# Designing a minibinder against a bacterial GNAT acetyltransferase

The target was a bacterial acetyltransferase of the GNAT family, or possibly one domain of it: MNFDTRPYQPSDLLYLRQIYLASRTVAFTWESPQGYQLEDFDQATRDEVIWVAAVGDRPVGYISWWEPDNFVHHLFIDPHFTRRGIGSALLHSCLTQVGRPVSLKCVQRNTAAIAFYVSQGWWIVSTGHSPEGAYYRMVFDQE

The starting binder had 75 residues: MKKLSREEKKAIVREAAEFQYDIFKDWIEENPEGFDLFFKAVFNALRNKAGIKNPSEEDKELIREVAEEVIKERQ

The site on the target comprised a helix (T111, I114, A115, V118, S119), strand residues (W123, I124, V125, Y136) and nearby loops (G121, W122, D141, Q142). The binder met it with its first two helices.

All structures and outcomes here were computed, and no affinity was measured. Each candidate was built from and compared with the reference, meaning the best design up to that point.

## Candidate 1: F to I at position 19, W to S at 27, A to Y at 45

Binder F19 lay against target V125, W27 against T111, I114 and A115, and A45 against W123. With all three replaced, predicted affinity fell.

Neither I19 nor S27 kept a lasting contact, while Y45 still met W123. Binder Q20 also lost its hydrogen bond to the backbone of target I124. Removing two aromatic rings probably cost hydrophobic burial, but the effects could not be separated.

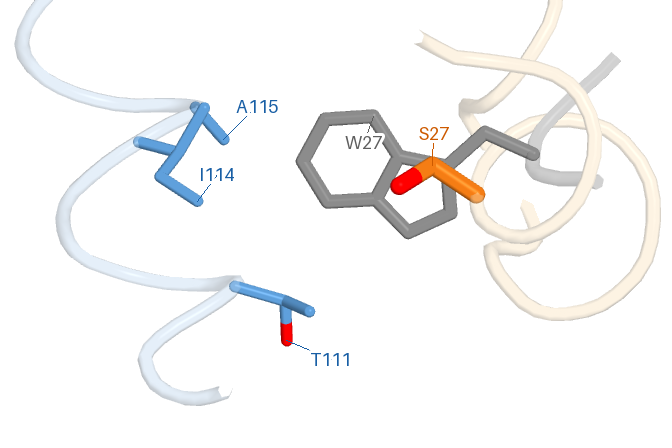
W to S at position 27 near target T111, I114 and A115, with the old side chain gray, the new one orange and target residues blue. These views use one predicted model apiece and draw its polar contacts as dashes; some don't hold up in repeat predictions, and the text doesn't count them.

## Candidate 2: W to S at position 27

Here only W27, which covered target T111, I114 and A115, was replaced. The candidate scored below the reference.

S27 no longer held the target helix, and new contacts at binder N48 did not compensate. A small polar side chain presumably left this largely nonpolar patch uncovered.

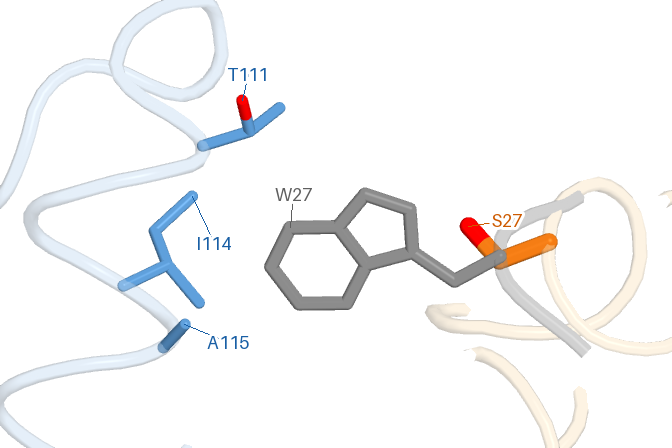
W to S at position 27, with target T111, I114 and A115.

## Candidate 3: R to F at position 47

Binder R47 rested against target Q142 and hydrogen-bonded to it. The phenylalanine version was expected to be a weaker binder.

F47 still touched Q142, without the hydrogen bond, and binder N44 lost contact with target W123. A rigid ring may have fitted this polar loop poorly.

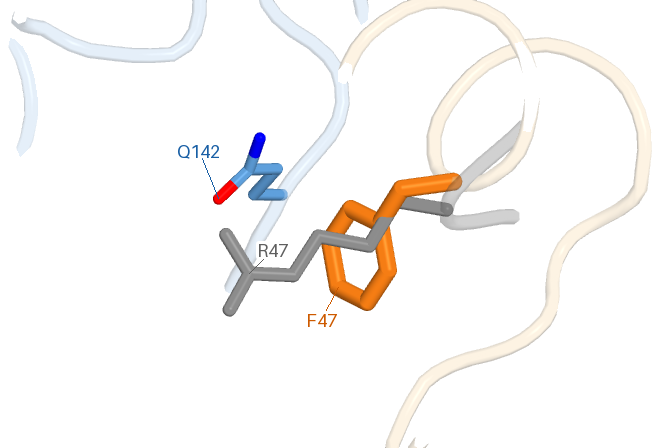
R to F at position 47, beside target Q142.

## Candidate 4: A to L at position 45

A45, in the binder's second helix, touched target W123. Predicted affinity rose with leucine, and this candidate became the reference.

L45 met the same tryptophan, and the first helix gained contacts too. Binder Q20 reached target W123, F24 reached Y136, and W27 hydrogen-bonded to the backbone of loop residue Q108. The larger aliphatic group probably filled space beside the indole ring and helped seat both helices.

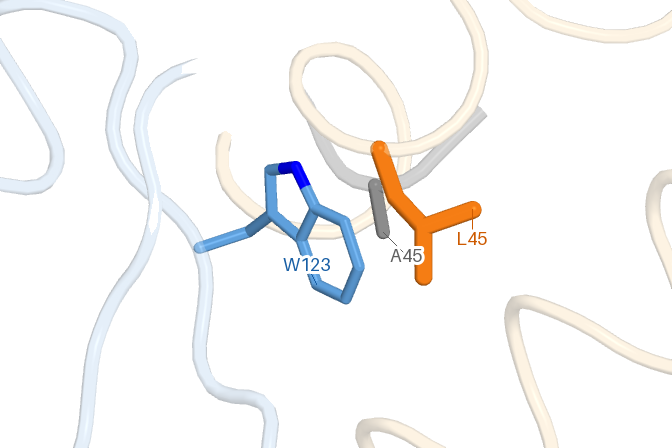
A to L at position 45, beside target W123.

## Candidate 5: F to L at position 24

Binder F24 sat among target I114, I124 and Y136. Shortening it to leucine decreased predicted affinity.

L24 kept I124 and Y136 but missed I114, and binder Q20 lost W123. Leucine was apparently too small to span the gap between the target's helix and strands.

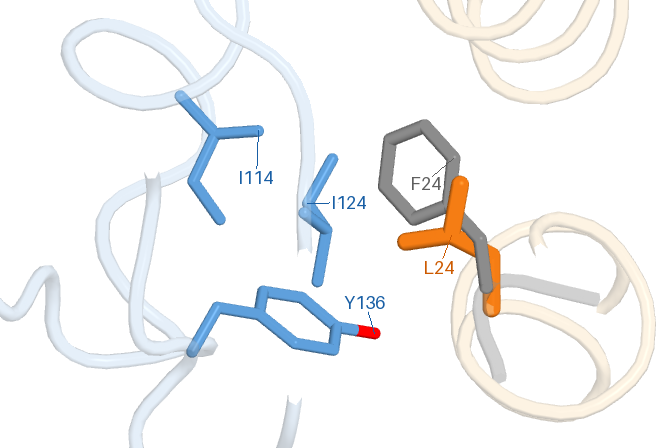
F to L at position 24, among target I114, I124 and Y136.

## Candidate 6: I to V at position 28, R to I at 47, N to G at 48

Binder I28 had no persistent target contact, R47 hydrogen-bonded to target Q142, and N48 to the backbone of D141. Predicted affinity increased, so all three substitutions joined L45 in the new reference.

V28 stayed off the interface, I47 leaned on Q142, and G48 only grazed D141 and Q142. Binder K49 now met target W123. Smaller residues may have let it approach, though no single substitution could be credited. The hydrogen bonds to this loop were dispensable in this combination.

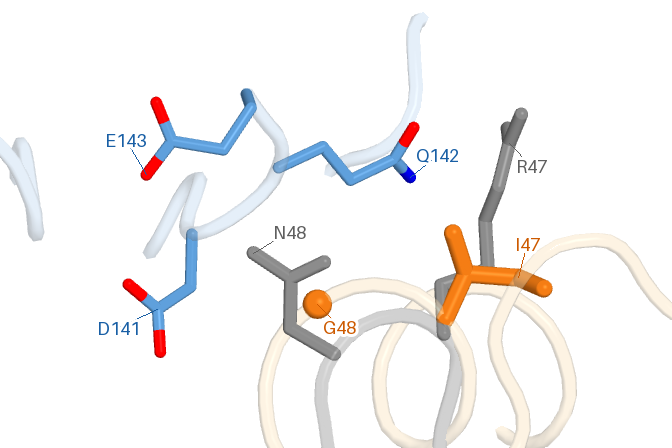
R to I at position 47 and N to G at 48, with target D141, Q142 and E143.

## Candidate 7: L to A at position 45

Binder L45, lying against target W123, was returned to alanine. Predicted affinity fell sharply.

A45 still touched W123, but binder F19 and Q20 lost that ring, and F24 lost target Y136. This mirrored candidate 4, suggesting again that leucine supported the fit of the first helix.

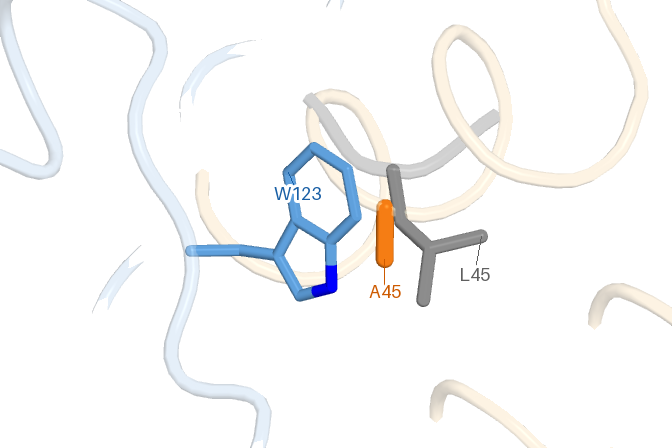
L to A at position 45, beside target W123.

## Candidate 8: N to V at position 44

Binder N44 hydrogen-bonded to the backbone of target V118 and W122, and nestled against G121, W122 and W123. The valine candidate was expected to be a much weaker binder.

The prediction gave no reliable placement, so new contacts could not be read. Valine lacks the amide that paired with the exposed backbone where the target helix ends, which probably removed an anchor.

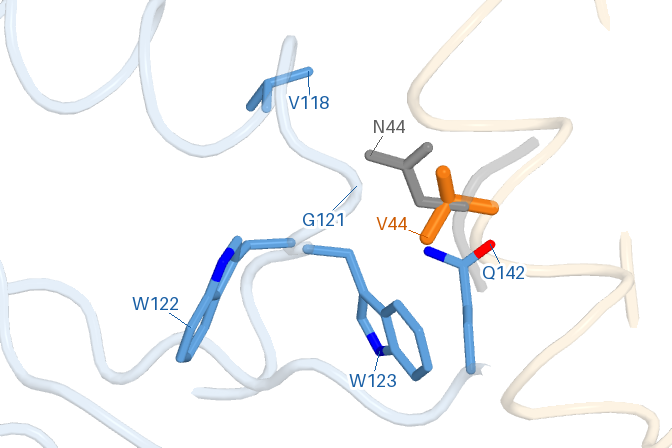
N to V at position 44, with target V118, G121, W122, W123 and Q142.

## Candidate 9: Q to Y at position 20

Binder Q20 touched target W123 and hydrogen-bonded to the backbone of I124. Tyrosine scored far below the reference.

Y20 also hydrogen-bonded to I124 and lay against it, but left W123. Binder F19 moved from W123 and V125 to I124, and F24 lost Y136. The bulky ring seemed to displace its neighbors, and a new salt bridge from binder K53 to target E143 did not make up for it.

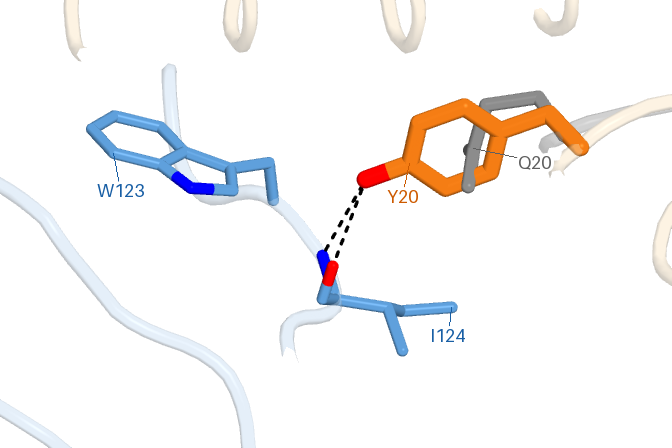
Q to Y at position 20 near target W123 and I124, with the old binder overlaid on the new pose.

## Candidate 10: K to E at position 3, Q to Y at 20, L to A at 45

Binder K3 lay off the interface, Q20 met target W123 and I124, and L45 met W123. Predicted affinity decreased.

The pose shifted: Y20 bonded to I124, A45 only brushed W123, and binder F19 moved to I124 and Y136. E3 remained uninvolved. The decline was milder than with Y20 or A45 alone, which the contacts did not clearly explain.

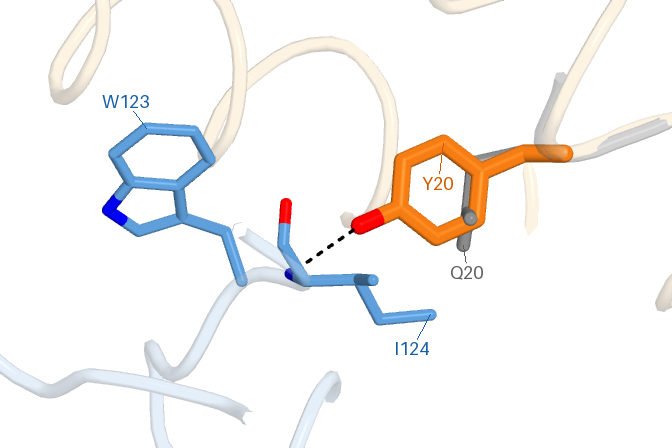
Q to Y at position 20, with target W123 and I124 and the old binder superimposed on the new pose.

## Candidate 11: S to T at position 5, K to R at 10, Q to Y at 20

Of these binder residues, only Q20 consistently engaged the target, at W123 and I124. This candidate showed a large fall in predicted affinity.

T5 and R10 stayed clear. Y20 again bonded to I124, while binder F19 lost W123 and V125, and I23 lost I124. The resemblance to candidate 9 pointed to the tyrosine.

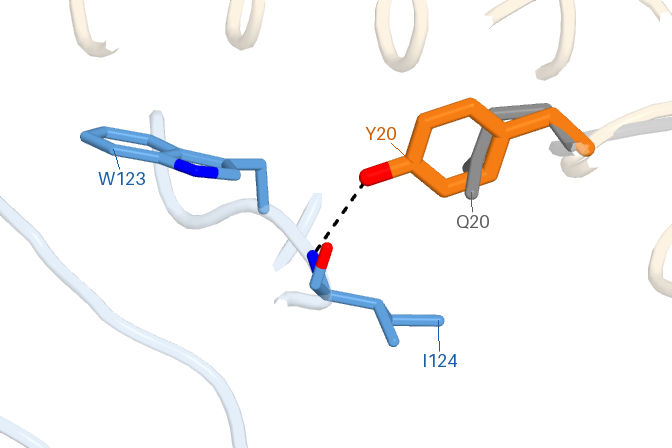
Q to Y at position 20 beside target W123 and I124, the old binder overlaid on the new pose.

## Candidate 12: P to E at position 32

P32 sat in the loop between the binder's first two helices, without lasting target contact. Glutamate there scored far below the reference.

E32 made no lasting contact either, yet binder F19 and Q20 lost W123, and F24 lost Y136. Proline restricts the backbone, so it may have held the helices in register.

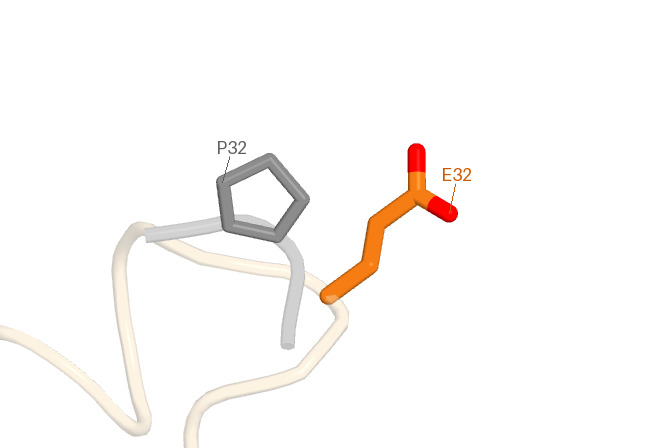
P to E at position 32, with the old binder overlaid on the new pose and no target residue close enough to draw.

## Candidate 13: W to L at position 27

Binder W27 now touched target Q108, T111, I114 and Y136, and hydrogen-bonded to the Q108 backbone. Predicted affinity decreased steeply with leucine.

L27 reached only T111 and I114, while binder F24 lost I114 and F19 lost W123. Hydrophobicity alone seemed insufficient, since leucine has neither the breadth of an indole nor its NH donor.

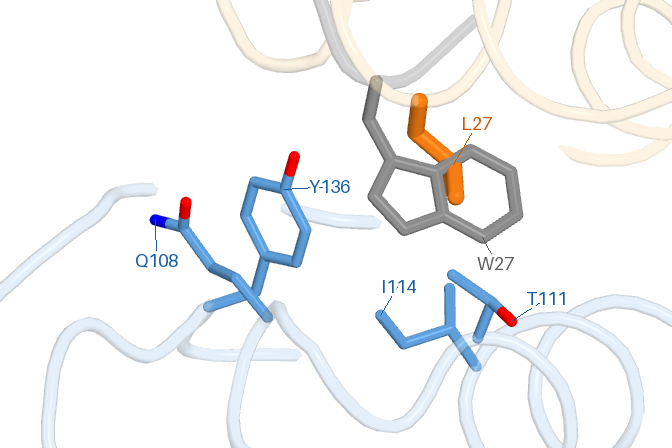
W to L at position 27, with target Q108, T111, I114 and Y136.

## Candidate 14: L to A at position 45, E to D at 57, E to R at 68

Binder L45 contacted target W123, whereas E57 and E68 lay in the third helix, off the interface. The result was expected to be a far weaker binder.

A45 kept W123, and D57 and R68 stayed clear. The losses at binder F19, Q20 and F24 repeated those of candidate 7, so alanine was the likely cause.

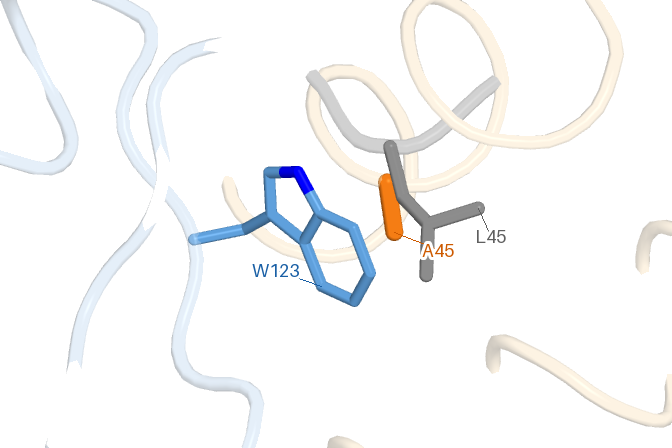
L to A at position 45, next to target W123.

## Candidate 15: Q to Y at position 20, W to L at 27, I to K at 47

Binder Q20 engaged target W123 and I124, W27 spanned Q108, T111, I114 and Y136, and I47 met Q142. Predicted affinity fell a long way.

Y20 bonded to I124, L27 merely skimmed A115, and K47 hydrogen-bonded to Q142. Y20 and L27 had each been costly alone and probably dominated, leaving lysine's own effect unknown.

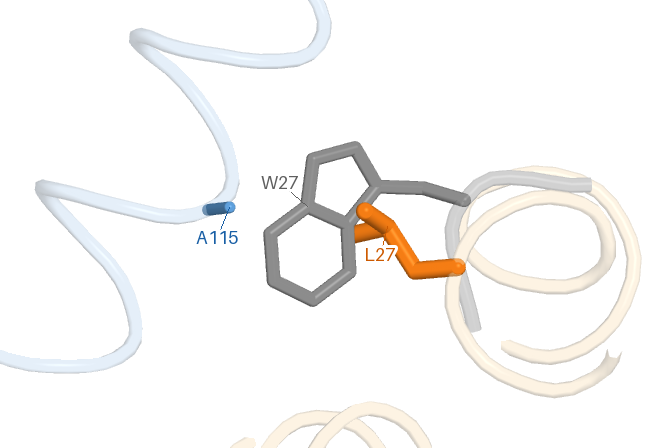
W to L at position 27 near target A115, with the old binder overlaid on the new pose.

## Candidate 16: Q to M at position 20, F to Y at 24, W to M at 27

Together, binder Q20, F24 and W27 covered target Q108, T111, I114, W123, I124 and Y136. Their replacement scored far below the reference.

The binder could not be placed with confidence. Losing the glutamine amide and the indole, or adding a hydroxyl among hydrophobic residues, could each have contributed.

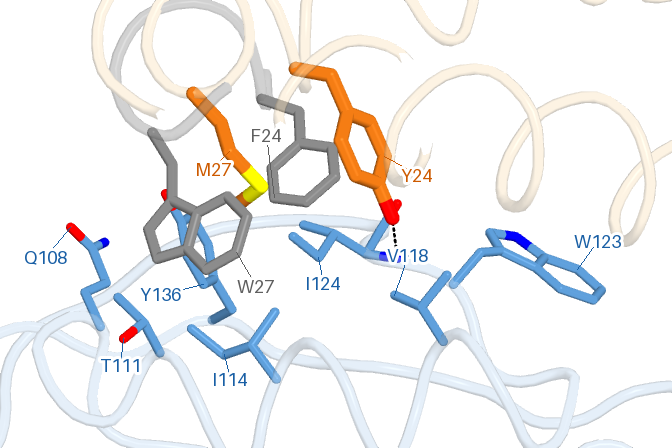
F to Y at position 24 and W to M at 27, with target Q108, T111, I114, V118, W123, I124 and Y136.

## Candidate 17: F to G at position 24

The ring of binder F24 lay among target I114, I124 and Y136. With glycine, predicted affinity decreased greatly.

G24 hardly reached I124 and Y136. Binder I23 traded Y136 for S126 and T127, and W27 lost its bond to Q108. Glycine probably left a cavity and loosened the helix, consistent with a larger penalty than leucine's.

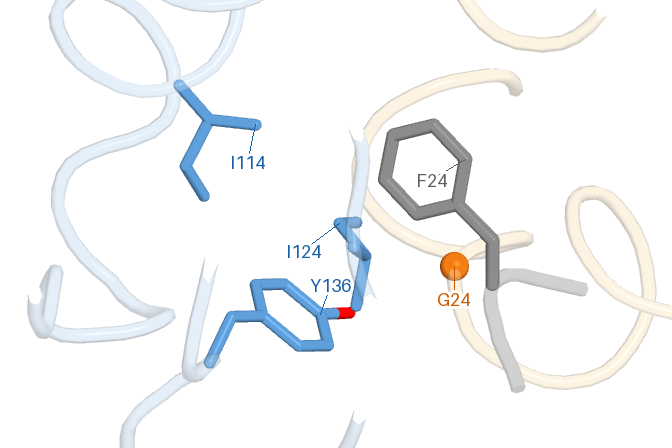
F to G at position 24, among target I114, I124 and Y136.

## The final design

Candidate 6, carrying V28, L45, I47 and G48, was the best overall. It had a confidently modelled interface and was expected to be a much stronger binder than the start.

Its sequence: MKKLSREEKKAIVREAAEFQYDIFKDWVEENPEGFDLFFKAVFNLLIGKAGIKNPSEEDKELIREVAEEVIKERQ

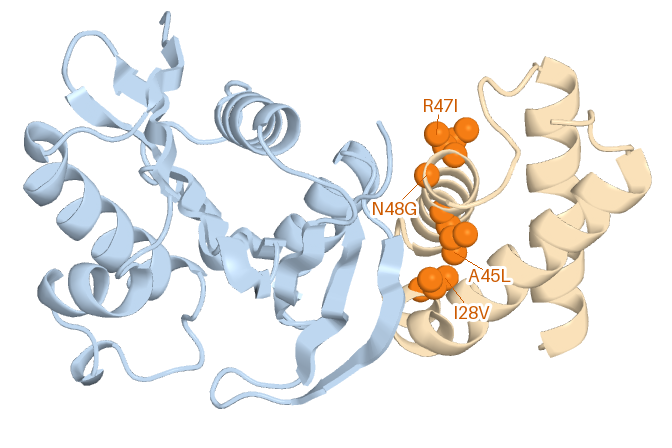
The whole final complex, with the target pale blue, the binder pale orange and side chains that differ from the start as orange spheres.

## What this target wants from a binder

The predictions favored large aromatics on the binder's first helix: F24 bridging target I114, I124 and Y136, and W27 covering T111 and I114 while bonding to the Q108 backbone. They also favored amides facing exposed target backbone, with Q20 at I124 and N44 at V118 and W122.

Target W123 was a hub, best served by leucine at binder position 45, with F19, Q20, N44 and K49 gathered around it. Binder I23 and L37 added hydrophobic contact but were never varied. I47 and G48 suited the target's D141–Q142 loop, although they were only tested together and with V28.

The predictions argued against smaller residues at binder positions 24, 27 and 45, tyrosine at 20, valine at 44 and phenylalanine at 47. They also favored keeping P32, which appeared to support the interface without touching the target.